The target is lipoate--protein ligase from a Candidatus Bathyarchaeota archaeon.

Target sequence: MERSADYKASGGKLVRIRLTEEAGHIRSVRITGDFFLIPEESVGKLEKMLEDTPLREQEIRLLVNRFYSATQAQGAGVTPDDFVKALLATREV

Starting nanobody, numbered sequentially along the chain: QVQLVETGGGLVQPGGSLRLSCTASGFTVSTEKMTWYRQAPGKQRELVAVILKNEPGGNYTDSVRGRFTISRDNTKNMVYLQMNSLKPEDTAVYYCNVPSKDSWGQGTQVTVSS

This is the structural model for those sequences.
């Protein structure tokens, strides 16, 4: 099952989520938008970490926060909370 | 067929320790994300710890960070939860889970009481 959301971060940037979900779990996810992360390739690491994750706040927030601490990622116009909310927004039909 | 069996629960005093074990069959734990959850009476099931495919260490919720350690033993196809400095609020049924298979064990009761 495919789910998507276009989420506007509080800093005005677009966070676009496209994911496949099965039985409440993310099977694959693509995160795009006009935000800027340093290092640039770090978004792919977050996408990989989210595979087989329940589409639930506790699990998503744990992994997003881990992603930032493990990669030292810095986002222009986007915060860790913005990614969490964008991912959860895909649950809207 | 995928099965998970938790063992090692019991009654322990505050400040004590327990090690929970999760024996897996029908798949290999070394190639999977593995998760511990717990559920206290009258509460929603909550996340405790996650060990990712590519990481030697675990990831923990704030309520258990520094006290609990998730690990795996690939030679025995097992996952562990070492629980130290136990508190009464840790009392719950603990469940092992393999998210990729949407499979759960039957749970093991942990009771922390004086």
């Amino acid at each position: 099952m495919e789910r998507s959301a276009d989420y506007k971060a509080s800093g005005g940037k677009l966070v676009r989520i496209r994911l496949t979900e099965e039985a409440g779990h993310i099977r694959s996810v693509r995160i795009t938008g006009d935000f800027f992360l340093i290092p640039e390739e770090s978004v792919g690491k977050l996408e990989k970490m989210l595979e087989d994750t329940p589409l639930r706040e506790q699990e998503i927030r744990l992994l997003v926060n881990r992603f930032y601490s493990a990669t030292q990622a810095q986002g222009a116009g986007v915060t860790p909370d913005d990614f969490v909310k964008a991912l959860l927004a895909t649950r809207e039909v | 067929q995928v099965q998970l069996v938790e063992t090692g629960g019991g009654l322990v005093q505050p400040g004590g320790s327990l090690r929970l074990s999760c024996t897996a069959s029908g798949f290999t734990v070394s190639t999977e994300k593995m998760t511990w959850y717990r559920q206290a009476p009258g509460k929603q099931r909550e996340l405790v710890a996650v060990i990712l495919k590519n990481e030697p260490g675990g990831n923990y919720t704030d309520s258990v960070r520094g006290r609990f350690t998730i690990s795996r033993d690939n030679t025995k196809n097992m996952v562990y939860l070492q629980m130290n400095s136990l508190k009464p609020e840790d009392t719950a049924v603990y469940y092992c889970n393999v998210p990729s298979k949407d499979s759960w064990g039957q749970g093991t009761q942990v009771t922390v009481s004086s």

All structures and binding effects here are model predictions, not experimental findings.

## Trial 1: S100T

The starting nanobody is our first template, the design to beat. Its Ser100, in CDR3, rests against target Asp52. What is the verdict on S100T?

Strongly detrimental to predicted binding. The variant has no reliable bound pose, so its contacts can't tell us why one extra methyl group costs so much.

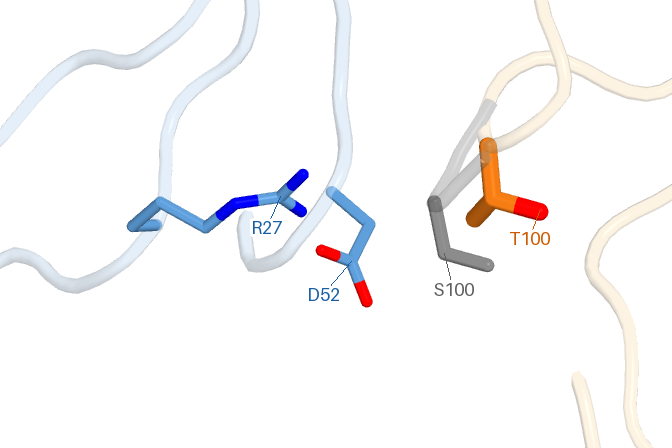
S100T beside target Arg27 and Asp52, with the old side chain in gray, the new one in orange and target residues in blue. Only one of the repeated predictions is pictured each time, with dashes for its possible hydrogen bonds; the description keeps to bonds found in a majority of the models.

## Trial 2: P99R

Next door, the binder's Pro99 also leans on target Asp52. Is the nanobody a worse binder than the template after P99R?

Yes, it is predicted to bind far worse, and no convincing complex emerges. Arginine could in principle pair with aspartate, but the loop may depend on proline's rigid ring.

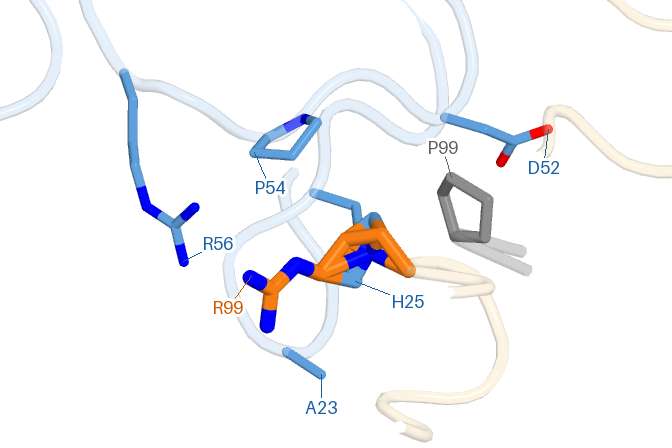
P99R with target His25, Asp52, Pro54 and Arg56.

## Trial 3: N59Q

In CDR2, Asn59 lies against target Leu62 and Arg66 and hydrogen-bonds to the arginine. How would you characterise the outcome of N59Q?

Predicted binding is impaired, and the pose becomes uncertain. Glutamine offers the same amide one carbon further out, so length may be the problem.

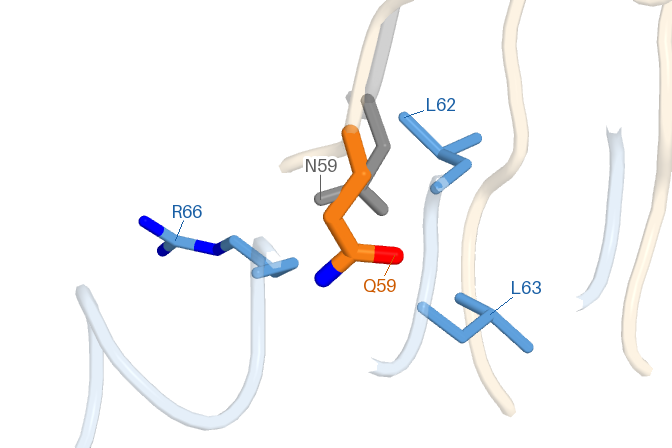
N59Q with target Leu62, Leu63 and Arg66.

## Trial 4: K33S+N59Q

Lys33, in CDR1, hydrogen-bonds to target Thr53 and the backbone of Met49 and Glu51, while the binder's Asn59 meets target Leu62 and Arg66. Suppose K33S+N59Q were present. Would this be a poorer binder?

Yes, a far poorer one in the prediction, with no trustworthy pose. The drop exceeds that of N59Q alone, probably because serine is too short to reach lysine's partners.

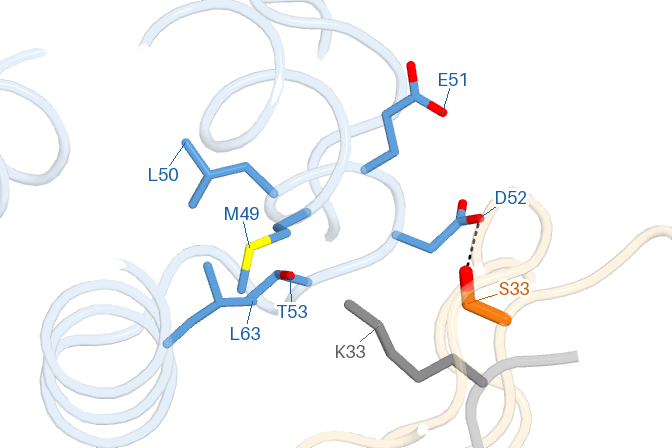
K33S with target Met49, Glu51, Asp52 and Thr53.

## Trial 5: P99V+D102I

In CDR3, Pro99 sits on target Asp52, and Asp102 only grazes target Ala23 and His25. Would ordering P99V+D102I get you a better binder?

No, it is expected to be much worse, and it can't be placed with confidence. Losing the proline is a plausible cause, given P99R, but this trial doesn't separate the two replacements.

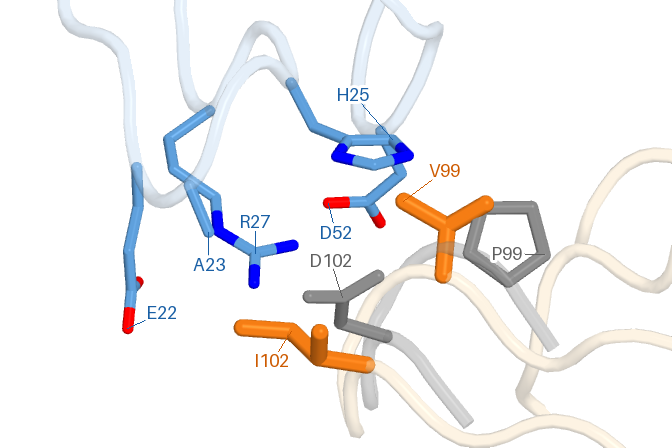
P99V+D102I with target Ala23, His25, Arg27 and Asp52.

## Trial 6: K33M

The binder's Lys33 donates hydrogen bonds to target Thr53 and the nearby backbone. How does K33M affect the thermodynamic favourability of binding?

Computed favourability falls sharply, and no dependable pose remains. Methionine has much of lysine's reach without its charged amine, which suggests that the amine is what matters. The starting design is still the template.

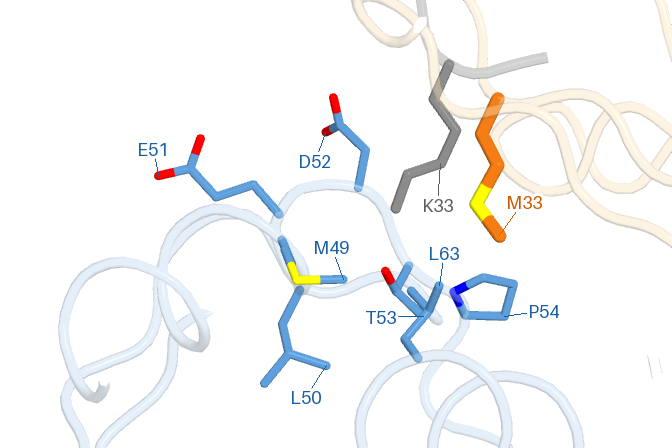
K33M with target Met49, Glu51, Thr53 and Leu63.

## Trial 7: G58E

Gly58, in CDR2, makes no lasting contact with the target. What is the verdict on G58E?

Highly beneficial to predicted binding, and this becomes the template. Glu58 itself only brushes target Arg66, but its neighbours shift. The binder's Leu52 and Pro56 now meet target Met49, and Pro56 also settles against Arg66, which loses its salt bridge to binder Glu55. Replacing a flexible glycine may steady the loop in a shape that fits better.

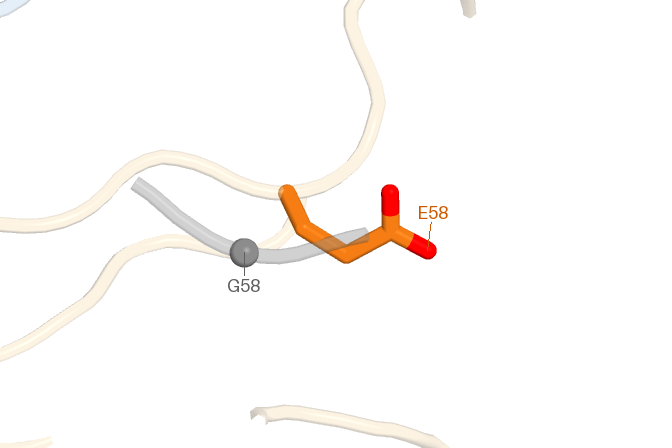
G58E, with no target residue near enough to be drawn.

## Trial 8: V50I+D102L

Val50, in CDR2, just reaches target Leu62, and Asp102, in CDR3, skims target Ala23 and His25. Is this a worse binder than the template after V50I+D102L?

No, it is predicted to bind better, and both replacements carry forward. Ile50 fits against target Leu62 and Leu63, while Leu102 makes firmer contact with Ala23 and His25. Added nonpolar contact or the removal of a negative charge could explain the gain, and neither replacement can take sole credit.

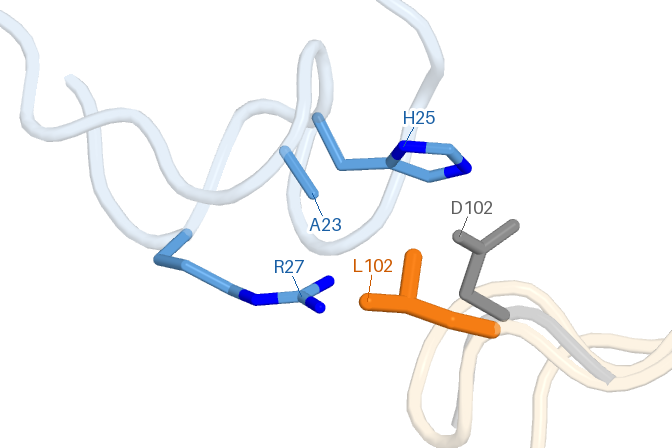
D102L with target Ala23, His25 and Arg27.

## Trial 9: L102N

The template's new Leu102 lies on target Ala23 and His25. How would you describe binding after L102N?

Essentially unchanged in the model, so the template keeps leucine. Asn102 hardly reaches either residue, implying that leucine's packing adds little. The previous gain may owe more to Ile50 or to losing the aspartate.

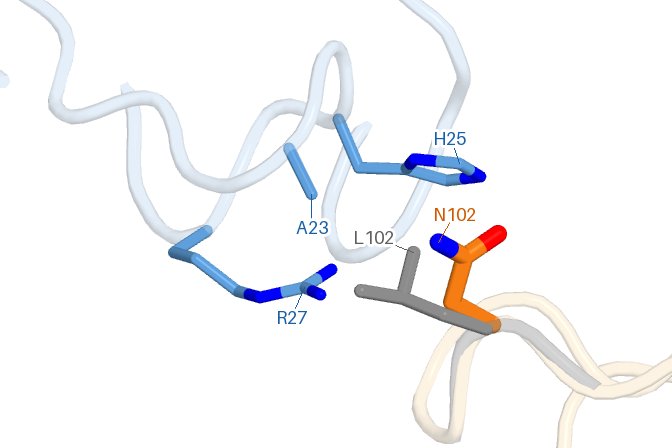
L102N with target Ala23, His25 and Arg27.

## Trial 10: N59V

The binder's Asn59 still touches target Leu62 and Arg66, with a hydrogen bond to the latter. Suppose we make N59V. Does the nanobody become a poorer binder?

No, a better one by prediction, and it becomes the template. Val59 gives up the hydrogen bond but stays against both residues, and a compact nonpolar group probably suits the leucine and the arginine's carbon chain.

The binder's Pro56 and Glu58 now form backbone hydrogen bonds to Arg66, and its Lys53 gains a salt bridge with target Glu51. Framework residues Tyr37 and Leu47 lose some contacts, so the effect spreads beyond one side chain.

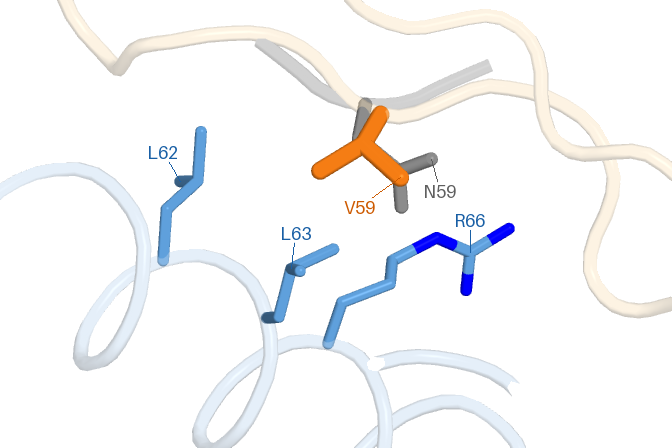
N59V with target Leu62, Leu63 and Arg66.

## Trial 11: K53G+V59N

In CDR2, Lys53 pairs with target Glu51, and Val59 sits against target Leu62 and Arg66. Would ordering K53G+V59N give you a better binder than the template?

No, the prediction is for a much worse one. Gly53 makes no steady contact, and the binder's Pro56 loses target Met49 and its hydrogen bond to Arg66. Asn59 bonds to the Leu62 backbone and the framework contacts return, apparently without making up the difference. Both replacements may contribute.

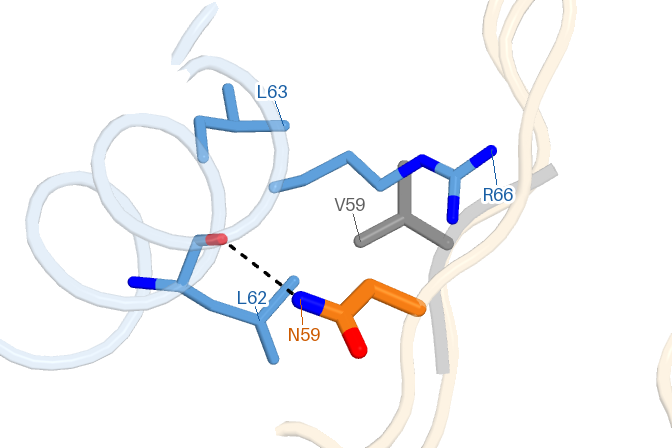
V59N with target Leu62, Leu63 and Arg66.

## Trial 12: V59R

The template's Val59 is tucked against target Leu62 and Arg66. What does V59R do to the thermodynamic favourability of binding?

It drops steeply in the model, leaving no credible pose. A long, positive side chain probably crowds this spot and repels Arg66. Together with glutamine's result, this suggests that position 59 needs something short.

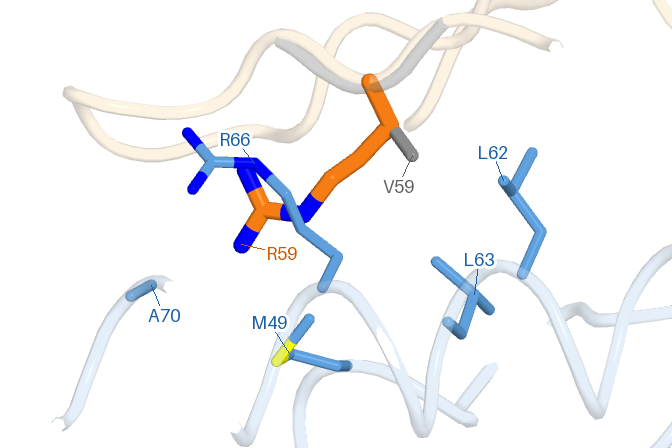
V59R laid onto the template's pose, with target Met49, Leu62, Leu63, Arg66 and Ala70.

## Trial 13: L102F

Back in CDR3, Leu102 contacts target Ala23 and His25. What is the verdict on L102F?

Neutral for predicted binding, so the template stays. Phe102 keeps those partners and adds target Glu22 and Arg27, while the binder's Ser100 gains a backbone hydrogen bond to Arg27. Extra contact on this patch seems to earn little.

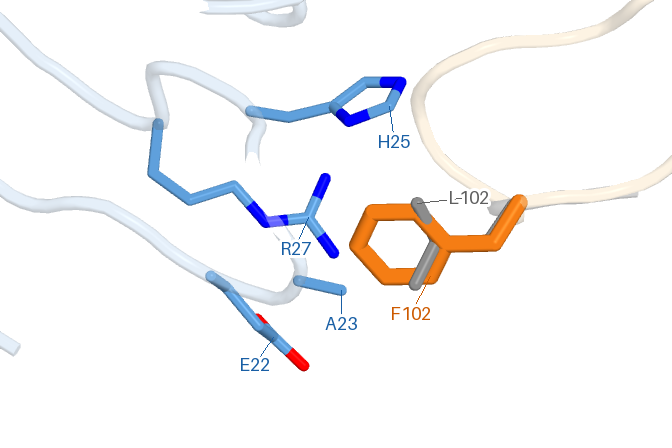
L102F with target Glu22, Ala23, His25 and Arg27.

## Trial 14: P56L+L102Y

Pro56, in CDR2, nestles among target Met49, Arg66 and Ala70, with a backbone hydrogen bond to Arg66. The binder's Leu102 covers target Ala23 and His25. Does P56L+L102Y make a worse binder than the template?

Yes, it is modelled to bind worse. Leu56 touches target Lys45, Lys48 and Met49 but lets go of Arg66 and Ala70. Tyr102 adds hydrogen bonds to target Arg27 and the Glu22 backbone. Since position 102 tolerates phenylalanine, the lost proline is the likelier cause, though neither replacement is tested alone.

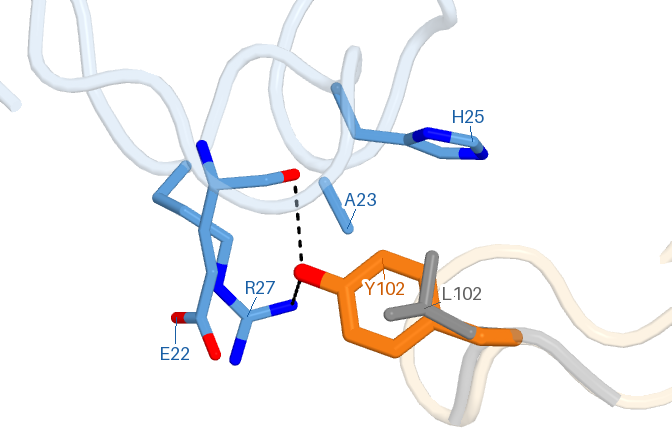
L102Y with target Glu22, Ala23, His25 and Arg27.

## Trial 15: P56R+S100T

The binder's Pro56 rests on target Met49, Arg66 and Ala70, and its Ser100 on target Asp52. How would you characterise P56R+S100T?

Predicted binding is severely impaired. Arg56 loses proline's contacts and puts its positive charge near target Lys48, which probably repels it. Thr100 still touches Asp52, but S100T was very costly in the starting design, so either replacement could drive the loss.

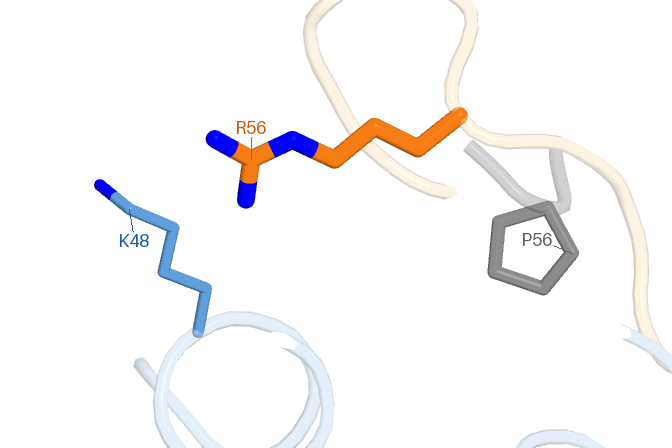
P56R near target Lys48, with the old binder laid onto the new pose.

## Trial 16: P56Q

The template's Pro56 combines packing against target Met49, Arg66 and Ala70 with a backbone hydrogen bond. Suppose P56Q were the only replacement. Would this be a poorer binder?

Yes, a poorer one is predicted. Gln56 keeps the backbone bond to Arg66 but loses the packing. The binder's Leu52 also parts from target Met49, its Val59 from target Leu62, and its Glu58 stops bonding to Arg66. Proline seems both to supply a nonpolar surface and to hold its neighbours in place.

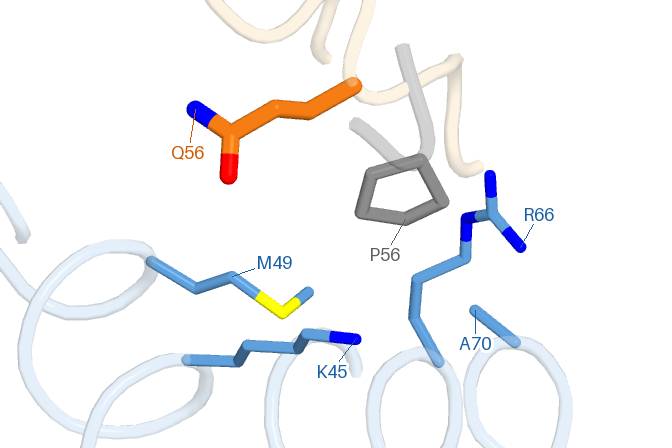
P56Q with target Lys45, Met49, Arg66 and Ala70.

## Trial 17: P56D+V59N

The binder's Pro56 and Val59 share target Arg66, with the proline also touching Met49 and Ala70 and the valine touching Leu62. Would ordering P56D+V59N get you a better binder?

No, it is expected to be far worse. Asp56 forms a salt bridge with target Lys45, and Asn59 bonds to the Leu62 backbone. However, both positions lose their packing against Arg66, contacts with Met49 disappear, and binder Lys53 separates from target Glu51. The new polar bonds apparently can't repay those losses.

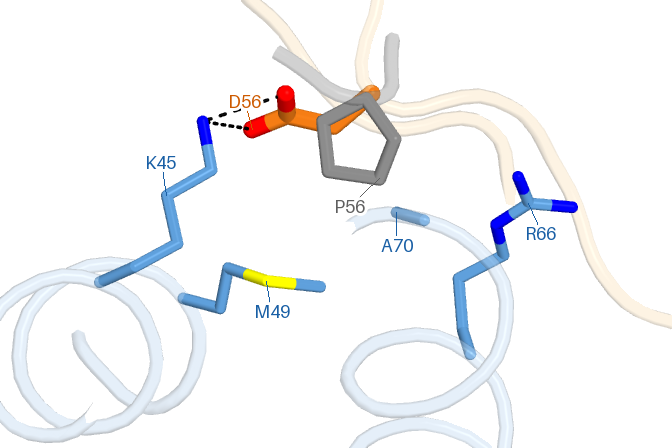
P56D with target Lys45, Met49, Arg66 and Ala70.

## Trial 18: E55D

Glu55, in CDR2, makes only glancing contact with target Lys45 and Met49. How does E55D affect the thermodynamic favourability of binding?

It is computed to be about the same, and the template keeps glutamate. Asp55 has the same charge and the same faint contacts, so the shorter chain probably gives up little.

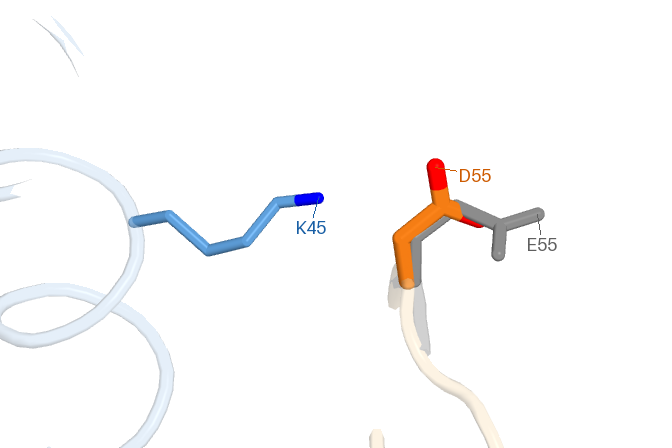
E55D beside target Lys45.

## What this target wants

The best design comes from trial 10. It carries V50I+G58E+N59V+D102L and is predicted to bind far better than the starting nanobody, with a confidently modelled interface.

Final sequence: QVQLVETGGGLVQPGGSLRLSCTASGFTVSTEKMTWYRQAPGKQRELVAIILKNEPGEVYTDSVRGRFTISRDNTKNMVYLQMNSLKPEDTAVYYCNVPSKLSWGQGTQVTVSS

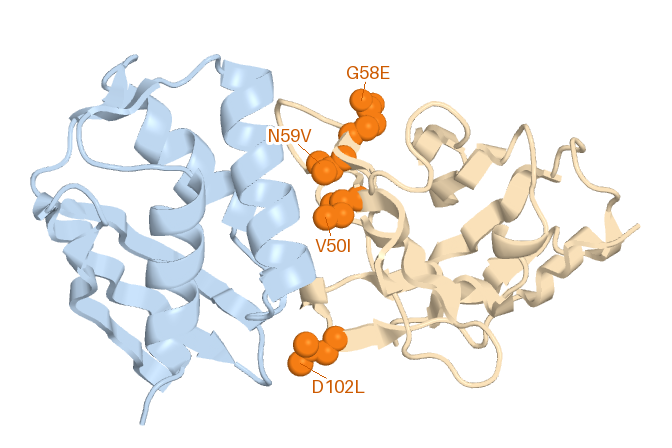
The whole final complex, with the target in pale blue, the binder in pale orange and the side chains that differ from the start as orange spheres.

The predictions favour a CDR2 that fits closely against the target's helical residues Met49, Leu62, Leu63, Arg66 and Ala70. On the binder, that means proline at 56, a compact nonpolar valine at 59, and hydrophobic Ile50 and Leu52 alongside. Glutamate is strongly preferred to glycine at 58, probably for the loop's shape. Target Arg66 is then held by packing and by hydrogen bonds to the binder's backbone.

Around target residues 49 to 53, the predictions favour keeping the binder's Lys33 for its hydrogen-bonding amine, and probably Lys53 for its salt bridge. In CDR3, Pro99 and the small Ser100 are best left against target Asp52. There is more freedom at binder position 102, where leucine, asparagine and phenylalanine fare alike, and at 55, where either acidic residue serves.

The models argue against long side chains at 59, replacing either proline, and putting positive charge beside target Arg66 or, less certainly, Lys48. They also discourage trading CDR2's snug nonpolar fit for an extra hydrogen bond or salt bridge.